Reading a minibinder interface on a Queuovirinae tail protein

The surface this binder covers is a run of beta strands and their neighbouring loops, where oily side chains sit among polar and charged ones. It belongs to a tail protein from an unclassified Queuovirinae phage, and the sequence may be just one domain of it. The binder has 68 residues and meets this surface with two helices and some loop. All structures and binding outcomes here are computed, not measured.

Target sequence: MLTTDEVNDIVNTTLVKCVPKGTPIVFKNIPYTPDANTPYLKMSLFLGETYAITIGPEGHEQTDGFVQVEIRTPLGSGTSFQNATLDKLRKAFKIGTDLSPVADHVIKIKSQQRSTGGQTTQSDYTRGAVEDNWDVNFFTAMIYIREPKQ

Starting binder: NLHFLPFADGSDEDFDRLFEQFVQRFRKEQKNAKSAEEEQRIFRRLMREMLREYMERNPDDAEFSFSQ

Computed backbone of the complex, before any changes:
């Protein structure tokens, strides 16, 4: 059975492939003071209840989940980093893709949503007491985790 | 099979529309969450509501084990 930490690590490994080397990826509940001139990502993973897939001979459990990625760039730095990162996330989290490297364990993408055209910075400024000079776009993906019953 | 959890096809206008609504509602409600635990409760409630609405609109796609 994949642990929450293992699922986080797999998702993080996928995210690292979507940005230039050295781009910070911040996780929920980790204090971070951003460099005012450096784009960064903020990642959150949400996992729902685990339930049995018990009709028929399958013998598996499933957990539904949700990945939320904030793409944060300094205000006034243009849209190039935002757009390039959203395009890479769209490919890496393409519907039907299995993120899991572990045999007999699946982390698949059900659906995705991305925002384009820029977001106001005020939507995120109050959450983490972070400097309010950021342009923020969101990428979200619904995932499911399927694995043999324990 | 688990058609409702669209790993088989991935193209479903009803699901995509409901997921978009879920994302919008979740983003609004999570801003007011006071803790990670409250965020998780909001997520679970909204996801259940989305999946229930999908099953009501697509009764032939309902999961057998979802009620557990």
């Amino acid at each position: 059975m994949l642990t929450t930490d293992e699922v986080n690590d797999i998702v993080n490994t996928t995210l690292v492939k979507c940005v230039p080397k050295g781009t910070p990826i911040v996780f929920k509940n980790i204090p971070y003071t951003p460099d005012a001139n450096t784009p960064y990502l903020k990642m959150s993973l949400f996992l729902g209840e685990t339930y049995a897939i018990t009709i028929g001979p399958e013998g598996h459990e499933q957990t539904d989940g949700f990945v939320q990625v904030e793409i944060r760039t300094p205000l006034g730095s243009g849209t190039s980093f935002q757009n390039a990162t959203l395009d890479k996330l769209r490919k890496a989290f393409k519907i039907g893709t299995d993120l899991s490297p572990v045999a007999d364990h699946v982390i698949k993408i059900k659906s995705q949503q991305r925002s384009t055209g820029g977001q106001t910075t005020q939507s995120d400024y109050t959450r983490g007491a972070v400097e309010d000079n950021w342009d923020v776009n969101f990428f979200t993906a619904m995932i499911y985790i399927r694995e043999p019953k324990q | 099979n688990l058609h409702f959890l669209p790993f088989a096809d991935g193209s479903d206008e009803d699901f995509d529309r409901l997921f978009e609504q879920f994302v919008q509602r979740f983003r609004k409600e999570q801003k007011n969450a006071k803790s990670a635990e409250e965020e998780q409760r909001i997520f679970r409630r909204l996801m259940r509501e989305m999946l229930r609405e999908y099953m009501e609109r697509n009764p032939d796609d309902a999961e057998f084990s979802f009620s557990q």

In the starting model, binder helix 1 lays F19, F22, V23 and F26 against the target's F66, while F43 from helix 2 covers the target's F46 and L47. Each mutant is made from the best design so far, which I call the parent, and every change is to the binder.

The L5M/F15N/A36R/R44K mutant, modelled with the target, is seemingly a far weaker binder. It cannot be placed reliably, so there are no new contacts to inspect. In the parent, loop residue L5 and helix 2 residue R44 only graze the target, and A36 has no lasting contact. F15, in helix 1, rests on the target's K110, S111 and M142. Swapping that ring for a small polar amide is my main suspect, but the four changes cannot be separated.

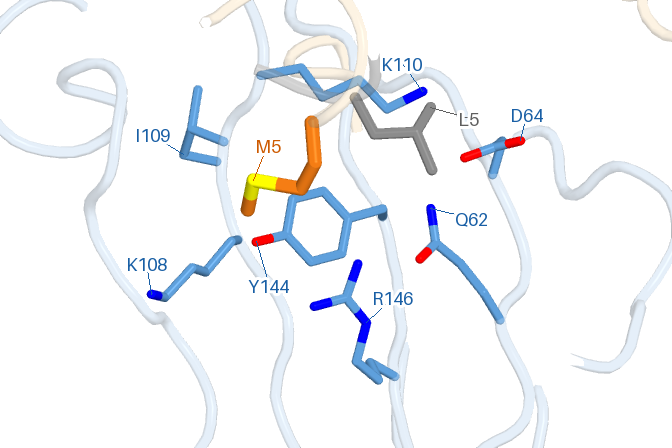
L5M overlaid on the parent's pose near target Q62, D64, K110 and Y144, with the old side chain gray, the new one orange and target residues blue. Each close-up shows one of several predicted models, with close polar atoms joined by dashes; the description keeps to bonds found in a majority of the models.

With F7W in place, the binder is predicted to underperform the parent. F7 sits in the N-terminal loop against the target's Y144, and the tryptophan version finds no dependable pose. The larger ring may be hard to accommodate in this particular parent.

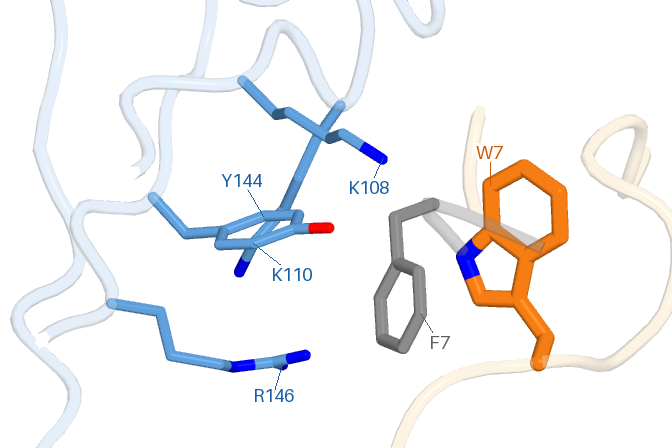
F7W overlaid on the parent's pose, with target K108, K110, Y144 and R146.

Against the target, the F26N form is predicted to perform far worse than the parent. The helix 1 phenylalanine lies against the target's F46 and F66, and without it the model cannot settle on a placement. Asparagine is short and polar, so it probably leaves those two rings poorly covered.

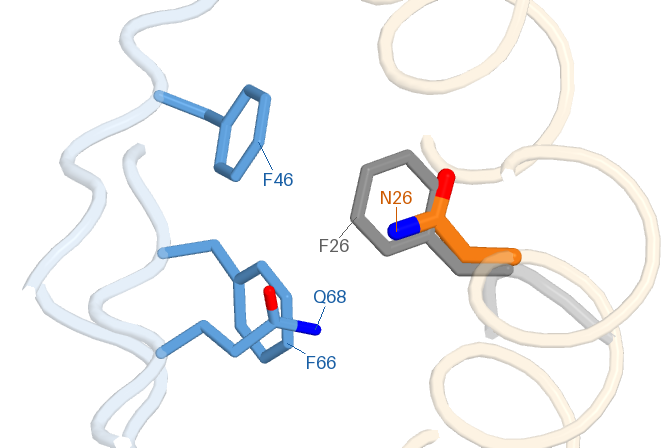
F26N overlaid on the parent's pose, with target F46, F66 and Q68.

For F7M/V23L/Q40I/F43I, the computed verdict is strongly detrimental, and the pose is uncertain. In the parent, F7 touches target Y144, V23 fits against target F66, Q113 and T140, Q40 hydrogen bonds to the backbone of target L47, and F43 covers the patch around target F46. Every replacement is hydrophobic, which suggests that oiliness alone is not enough, though no single change can be blamed.

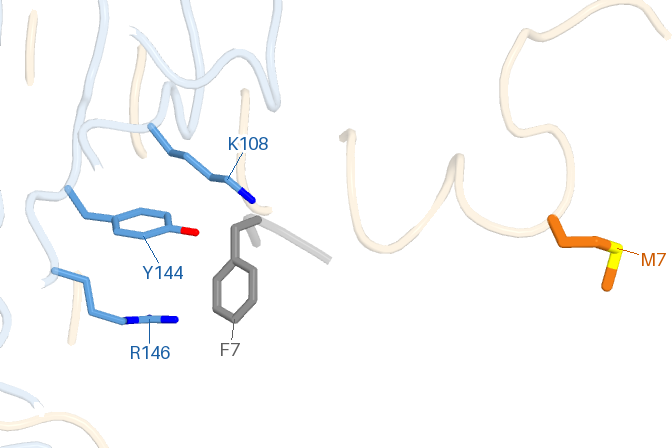
F7M overlaid on the parent's pose, with target K108, Y144 and R146.

My guess from the model is that L5I weakens binding. Leucine only brushes the target's Y51 and K110, yet the isoleucine mutant has no trustworthy pose. Such light contacts do not explain the loss.

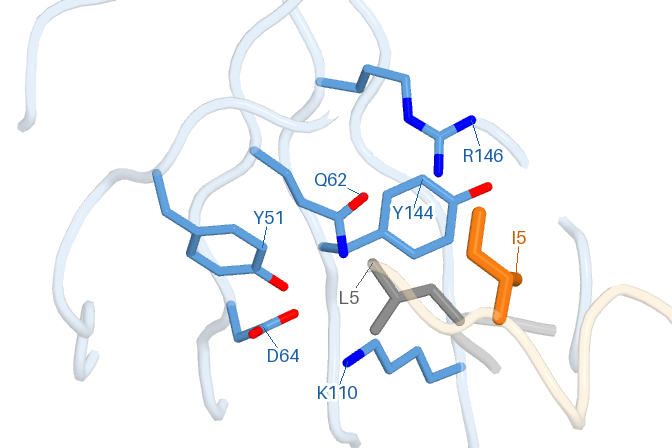
L5I with target Y51, Q62, D64, K110, Y144 and R146.

The R27Q mutant, modelled in the complex, is seemingly a far stronger binder, and it becomes the parent. Arginine at this helix 1 position leans on the target's F138. Glutamine keeps that contact and adds hydrogen bonds to target Q68 and S115, so a shorter, neutral amide appears to suit this polar spot.

The whole pose also shifts. Binder D9 gains a salt bridge to target K108 and a hydrogen bond to Y144, and binder D12 pairs with target K110. Meanwhile binder F43 loses touch with target G65, and binder M50 with target M142. The benefit may therefore come partly from how the rest of the binder settles.

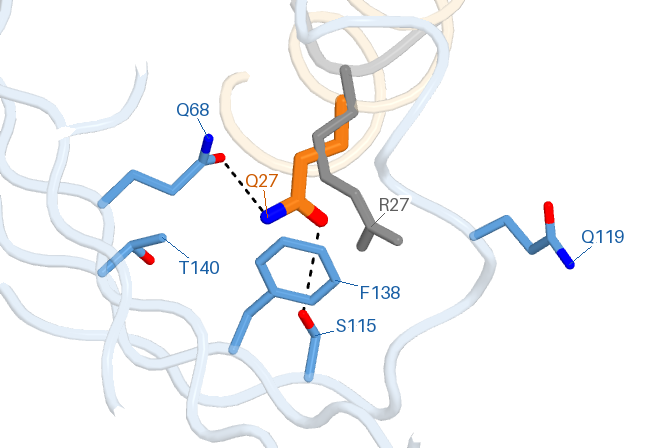
R27Q with target Q68, S115, F138 and T140.

With F66Y in place, the binder is predicted to match the parent, which stays. This is the binder's own F66, in its C-terminal loop, where it has no persistent contact in the current pose. Tyrosine just reaches the target's I55, and binder F4 picks up target I53, without an evident net benefit.

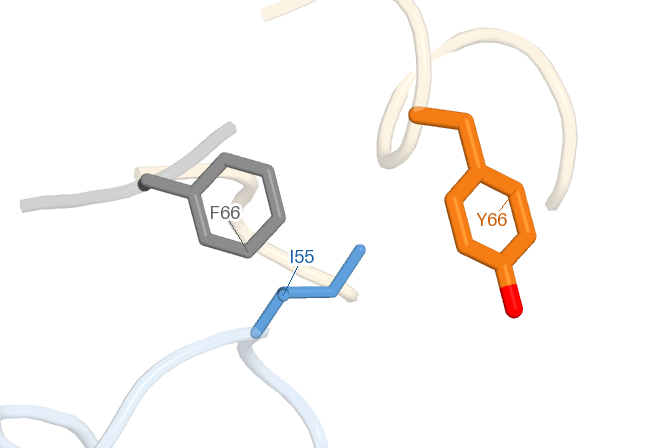
Binder F66Y beside target I55, with the parent overlaid on the mutant's pose.

Against the target, the L5V/V23T/E39L/F43S form does far worse than the parent in the prediction, with no reliable placement. L5 is peripheral, but V23 contacts target F66 and T140, E39 forms a salt bridge with target K28 and leans on F46, and F43 spans target F46, L47 and F66. Putting hydroxyls into the oily centre while removing a charge pair could plausibly hurt in several ways at once.

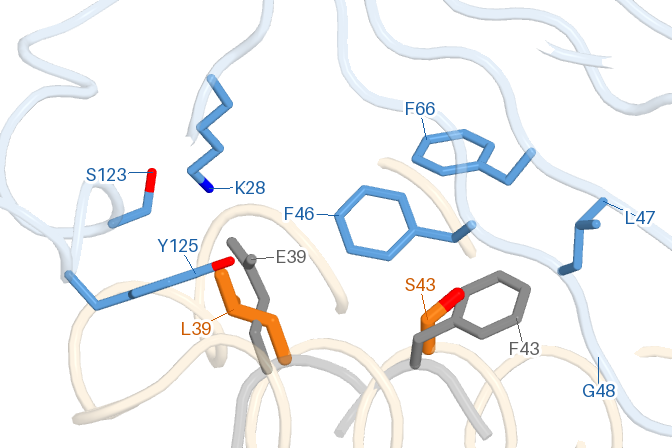
E39L and F43S overlaid on the parent's pose, with target K28, F46, L47, F66 and Y125.

The modelled verdict on S11D/D16E/F22Y/S67Q is strongly detrimental. In helix 1, E16 keeps the hydrogen bond that D16 makes to target S111, but Y22 loses the contact F22 has with target F66. In the loops, position 11 gives up a faint touch on target I95 and position 67 gains one on I53. Binder F43 regains target G65, but the links from binder D9 and D12 to target K108, Y144 and K110 all disappear. Either the lost ring contact or the lost polar links could account for the drop.

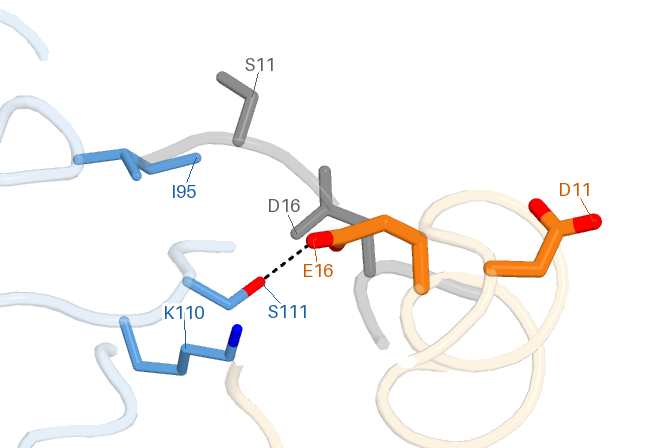
D16E and S11D with target I95, K110 and S111.

Going by the prediction, F26Q weakens binding greatly. As with asparagine, no convincing pose emerges once the ring against target F46 and F66 is gone. Two separate amide substitutions now suggest that this position needs a large nonpolar face.

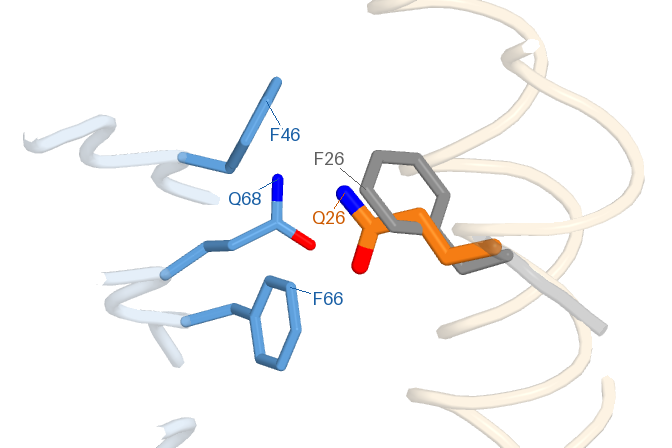
F26Q overlaid on the parent's pose, with target F46, F66 and Q68.

The F7W/F15V/F26Y/F43M mutant is seemingly a far weaker binder when modelled, and its position on the target is unresolved. It alters four contacting phenylalanines: F7 against target D64, K110 and Y144, F15 against K110, S111 and M142, and F26 and F43 against the F46 and F66 patch. With so much disturbed, it cannot tell us whether tyrosine alone would be tolerated at 26.

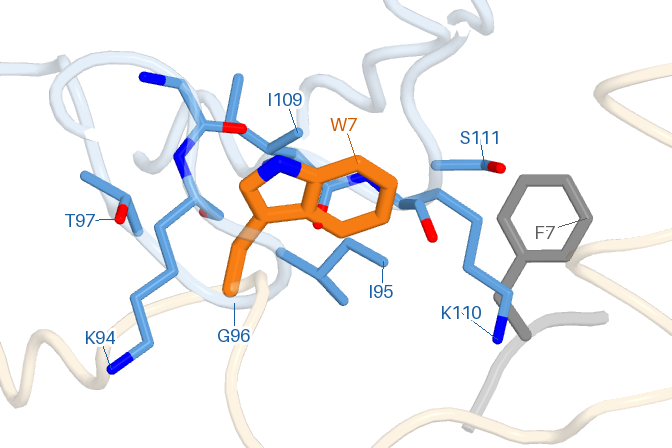
F7W overlaid on the parent's pose, with target I95, I109, K110 and S111.

With P6D/F7W/K31R/A36S in place, the binder is expected to be level with the parent and is not carried forward. D6 loses the proline's contact with target I53, and W7 retains target K110 but not D64 or Y144. R31, like the lysine before it, only skims the loop around target Q122, and S36 touches target Y125 more lightly than alanine does. These contacts may matter little, or the effects may cancel.

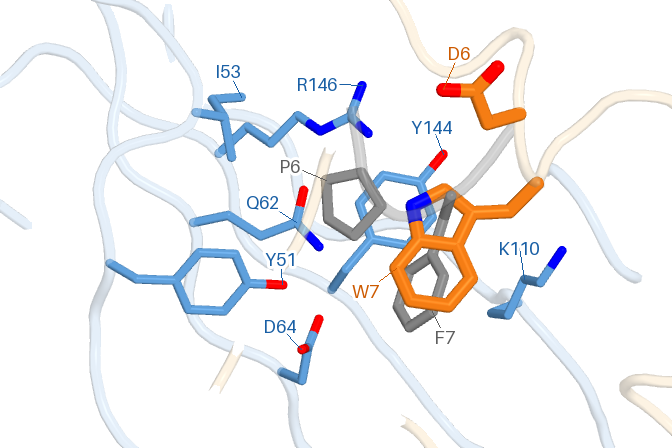
F7W and P6D with target I53, D64, K110 and Y144.

Against the target, the Q27E form is predicted to fare far worse than the parent, and it has no dependable pose. Glutamate is nearly the same shape as the glutamine that bonds to target Q68 and S115, but it is charged and cannot donate a hydrogen bond. Together with the arginine result, this suggests that the site beside target F138 prefers a neutral amide to either charge.

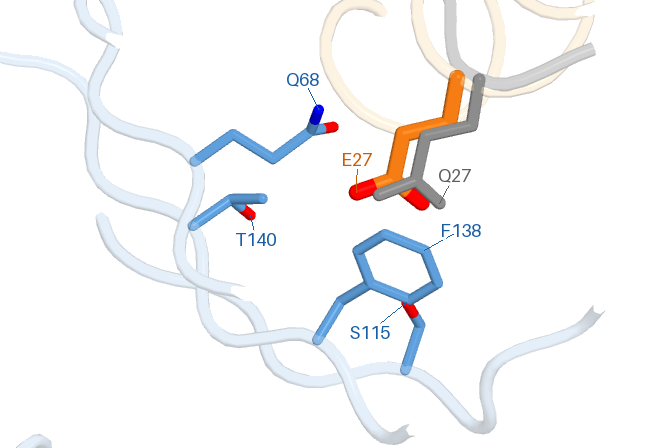
Q27E overlaid on the parent's pose, with target Q68, S115, F138 and T140.

For F7W/F15L/A36S/M47F, the computed verdict is beneficial, and this mutant becomes the parent. W7 now hydrogen bonds to target D64, which phenylalanine's side chain cannot do, and lies against K110, M142 and Y144. L15 keeps target K110 and M142 but lets go of S111, and S36 stays against target Y125. In helix 2, F47 reaches target D64 and G65 as well as the M142 that methionine touches.

Elsewhere, the backbone of binder G10 bonds to target K110 and binder M50 returns to M142, while the D9 bond to Y144 and the D12 salt bridge to K110 are lost. Fuller packing around target M142 is a plausible explanation. Since F7W alone is predicted to hurt the starting design, its fit here probably depends on its surroundings, and the credit belongs to the set.

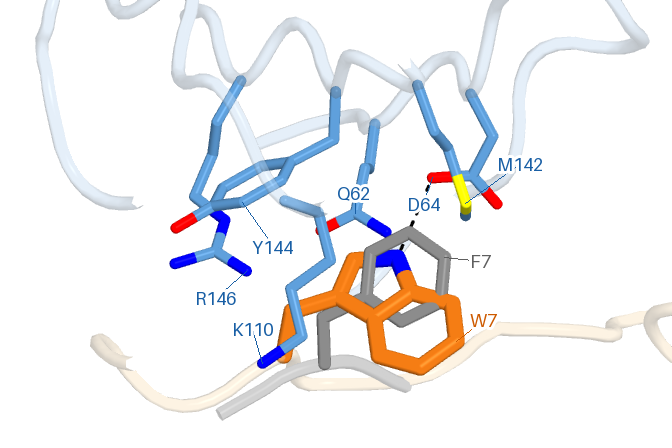
F7W with target D64, K110, M142 and Y144.

My reading of the model is that F4Y leaves binding about unchanged, so the parent stays. This loop residue goes from resting on target I53 to merely grazing it, and binder E39 loses a hydrogen bond to target Y125. Neither loss appears to count for much.

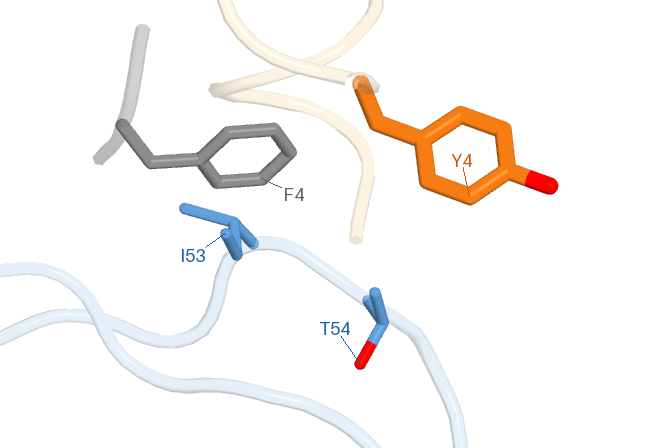
F4Y beside target I53 and T54, with the parent overlaid on the mutant's pose.

The E20Q mutant, modelled with the target, is seemingly no different as a binder and is not kept. Both side chains lie against target Q113 from helix 1, so the charge looks dispensable. Added contacts from binder F4 to target A52, L5 to Y51 and Q27 to S115 bring no clear gain.

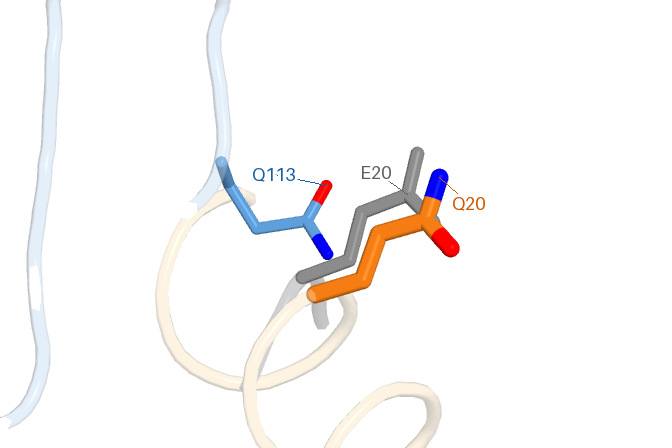
E20Q with target Q113.

With L15V/Q40H/L51M/S65A in place, the binder is predicted to fall far short of the parent. V15 keeps target K110 but no longer reaches M142. In helix 2, H40 sits more fully on target F46 than glutamine does, and M51 keeps a faint contact with target D64 while losing M142. Position 65 stays clear of the target. Binder L2 gains target I55, but W7 loses Y144, D9 loses K108 and F47 loses G65. I suspect looser packing around target M142, though the changes are not isolated.

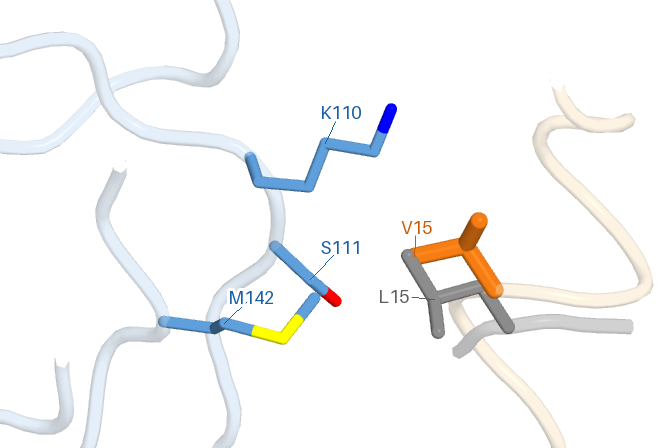
L15V with target K110, S111 and M142.

The best design overall is the start plus F7W/F15L/R27Q/A36S/M47F. It is predicted to bind far better than the start, with a confidently modelled interface.

Final binder: NLHFLPWADGSDEDLDRLFEQFVQRFQKEQKNAKSSEEEQRIFRRLFREMLREYMERNPDDAEFSFSQ

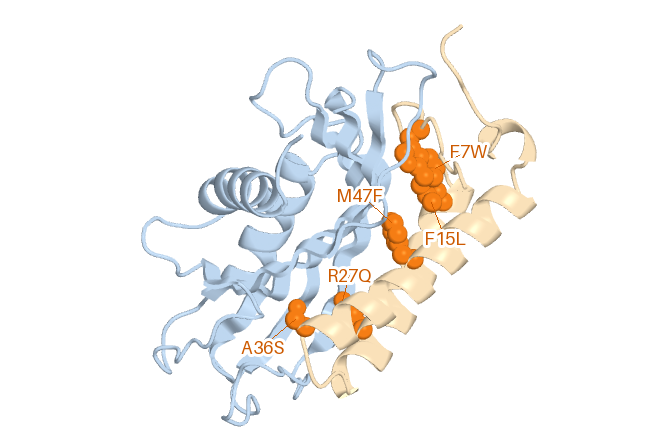
The final complex, with the target pale blue, the binder pale orange and side chains that differ from the start as orange spheres.

The predictions favor a hydrophobic centre over the target's F46 and F66, supplied by binder F19, F22, V23, F26 and F43. F26 has the most direct support, while the others rest on contacts or combined mutants. Beside that centre, the models favor neutral glutamine at binder 27, bonding to target Q68 and lying against F138. Around target D64, K110, M142 and Y144, they favor binder W7, L15 and F47 together, an arrangement that buries nonpolar surface and gives D64 a hydrogen bond partner.

At the rim, the favored design pairs binder D9 with target K108, E39 with K28 and R48 with E49, and bonds D16 to S111, although none of these is tested alone. Binder 4 and 66 appear to tolerate tyrosine, and 20 glutamine. The predictions argue against polar amides at 26 and against arginine or glutamate at 27, and more tentatively against shrinking 15 to valine or asparagine or giving up the ring at 43.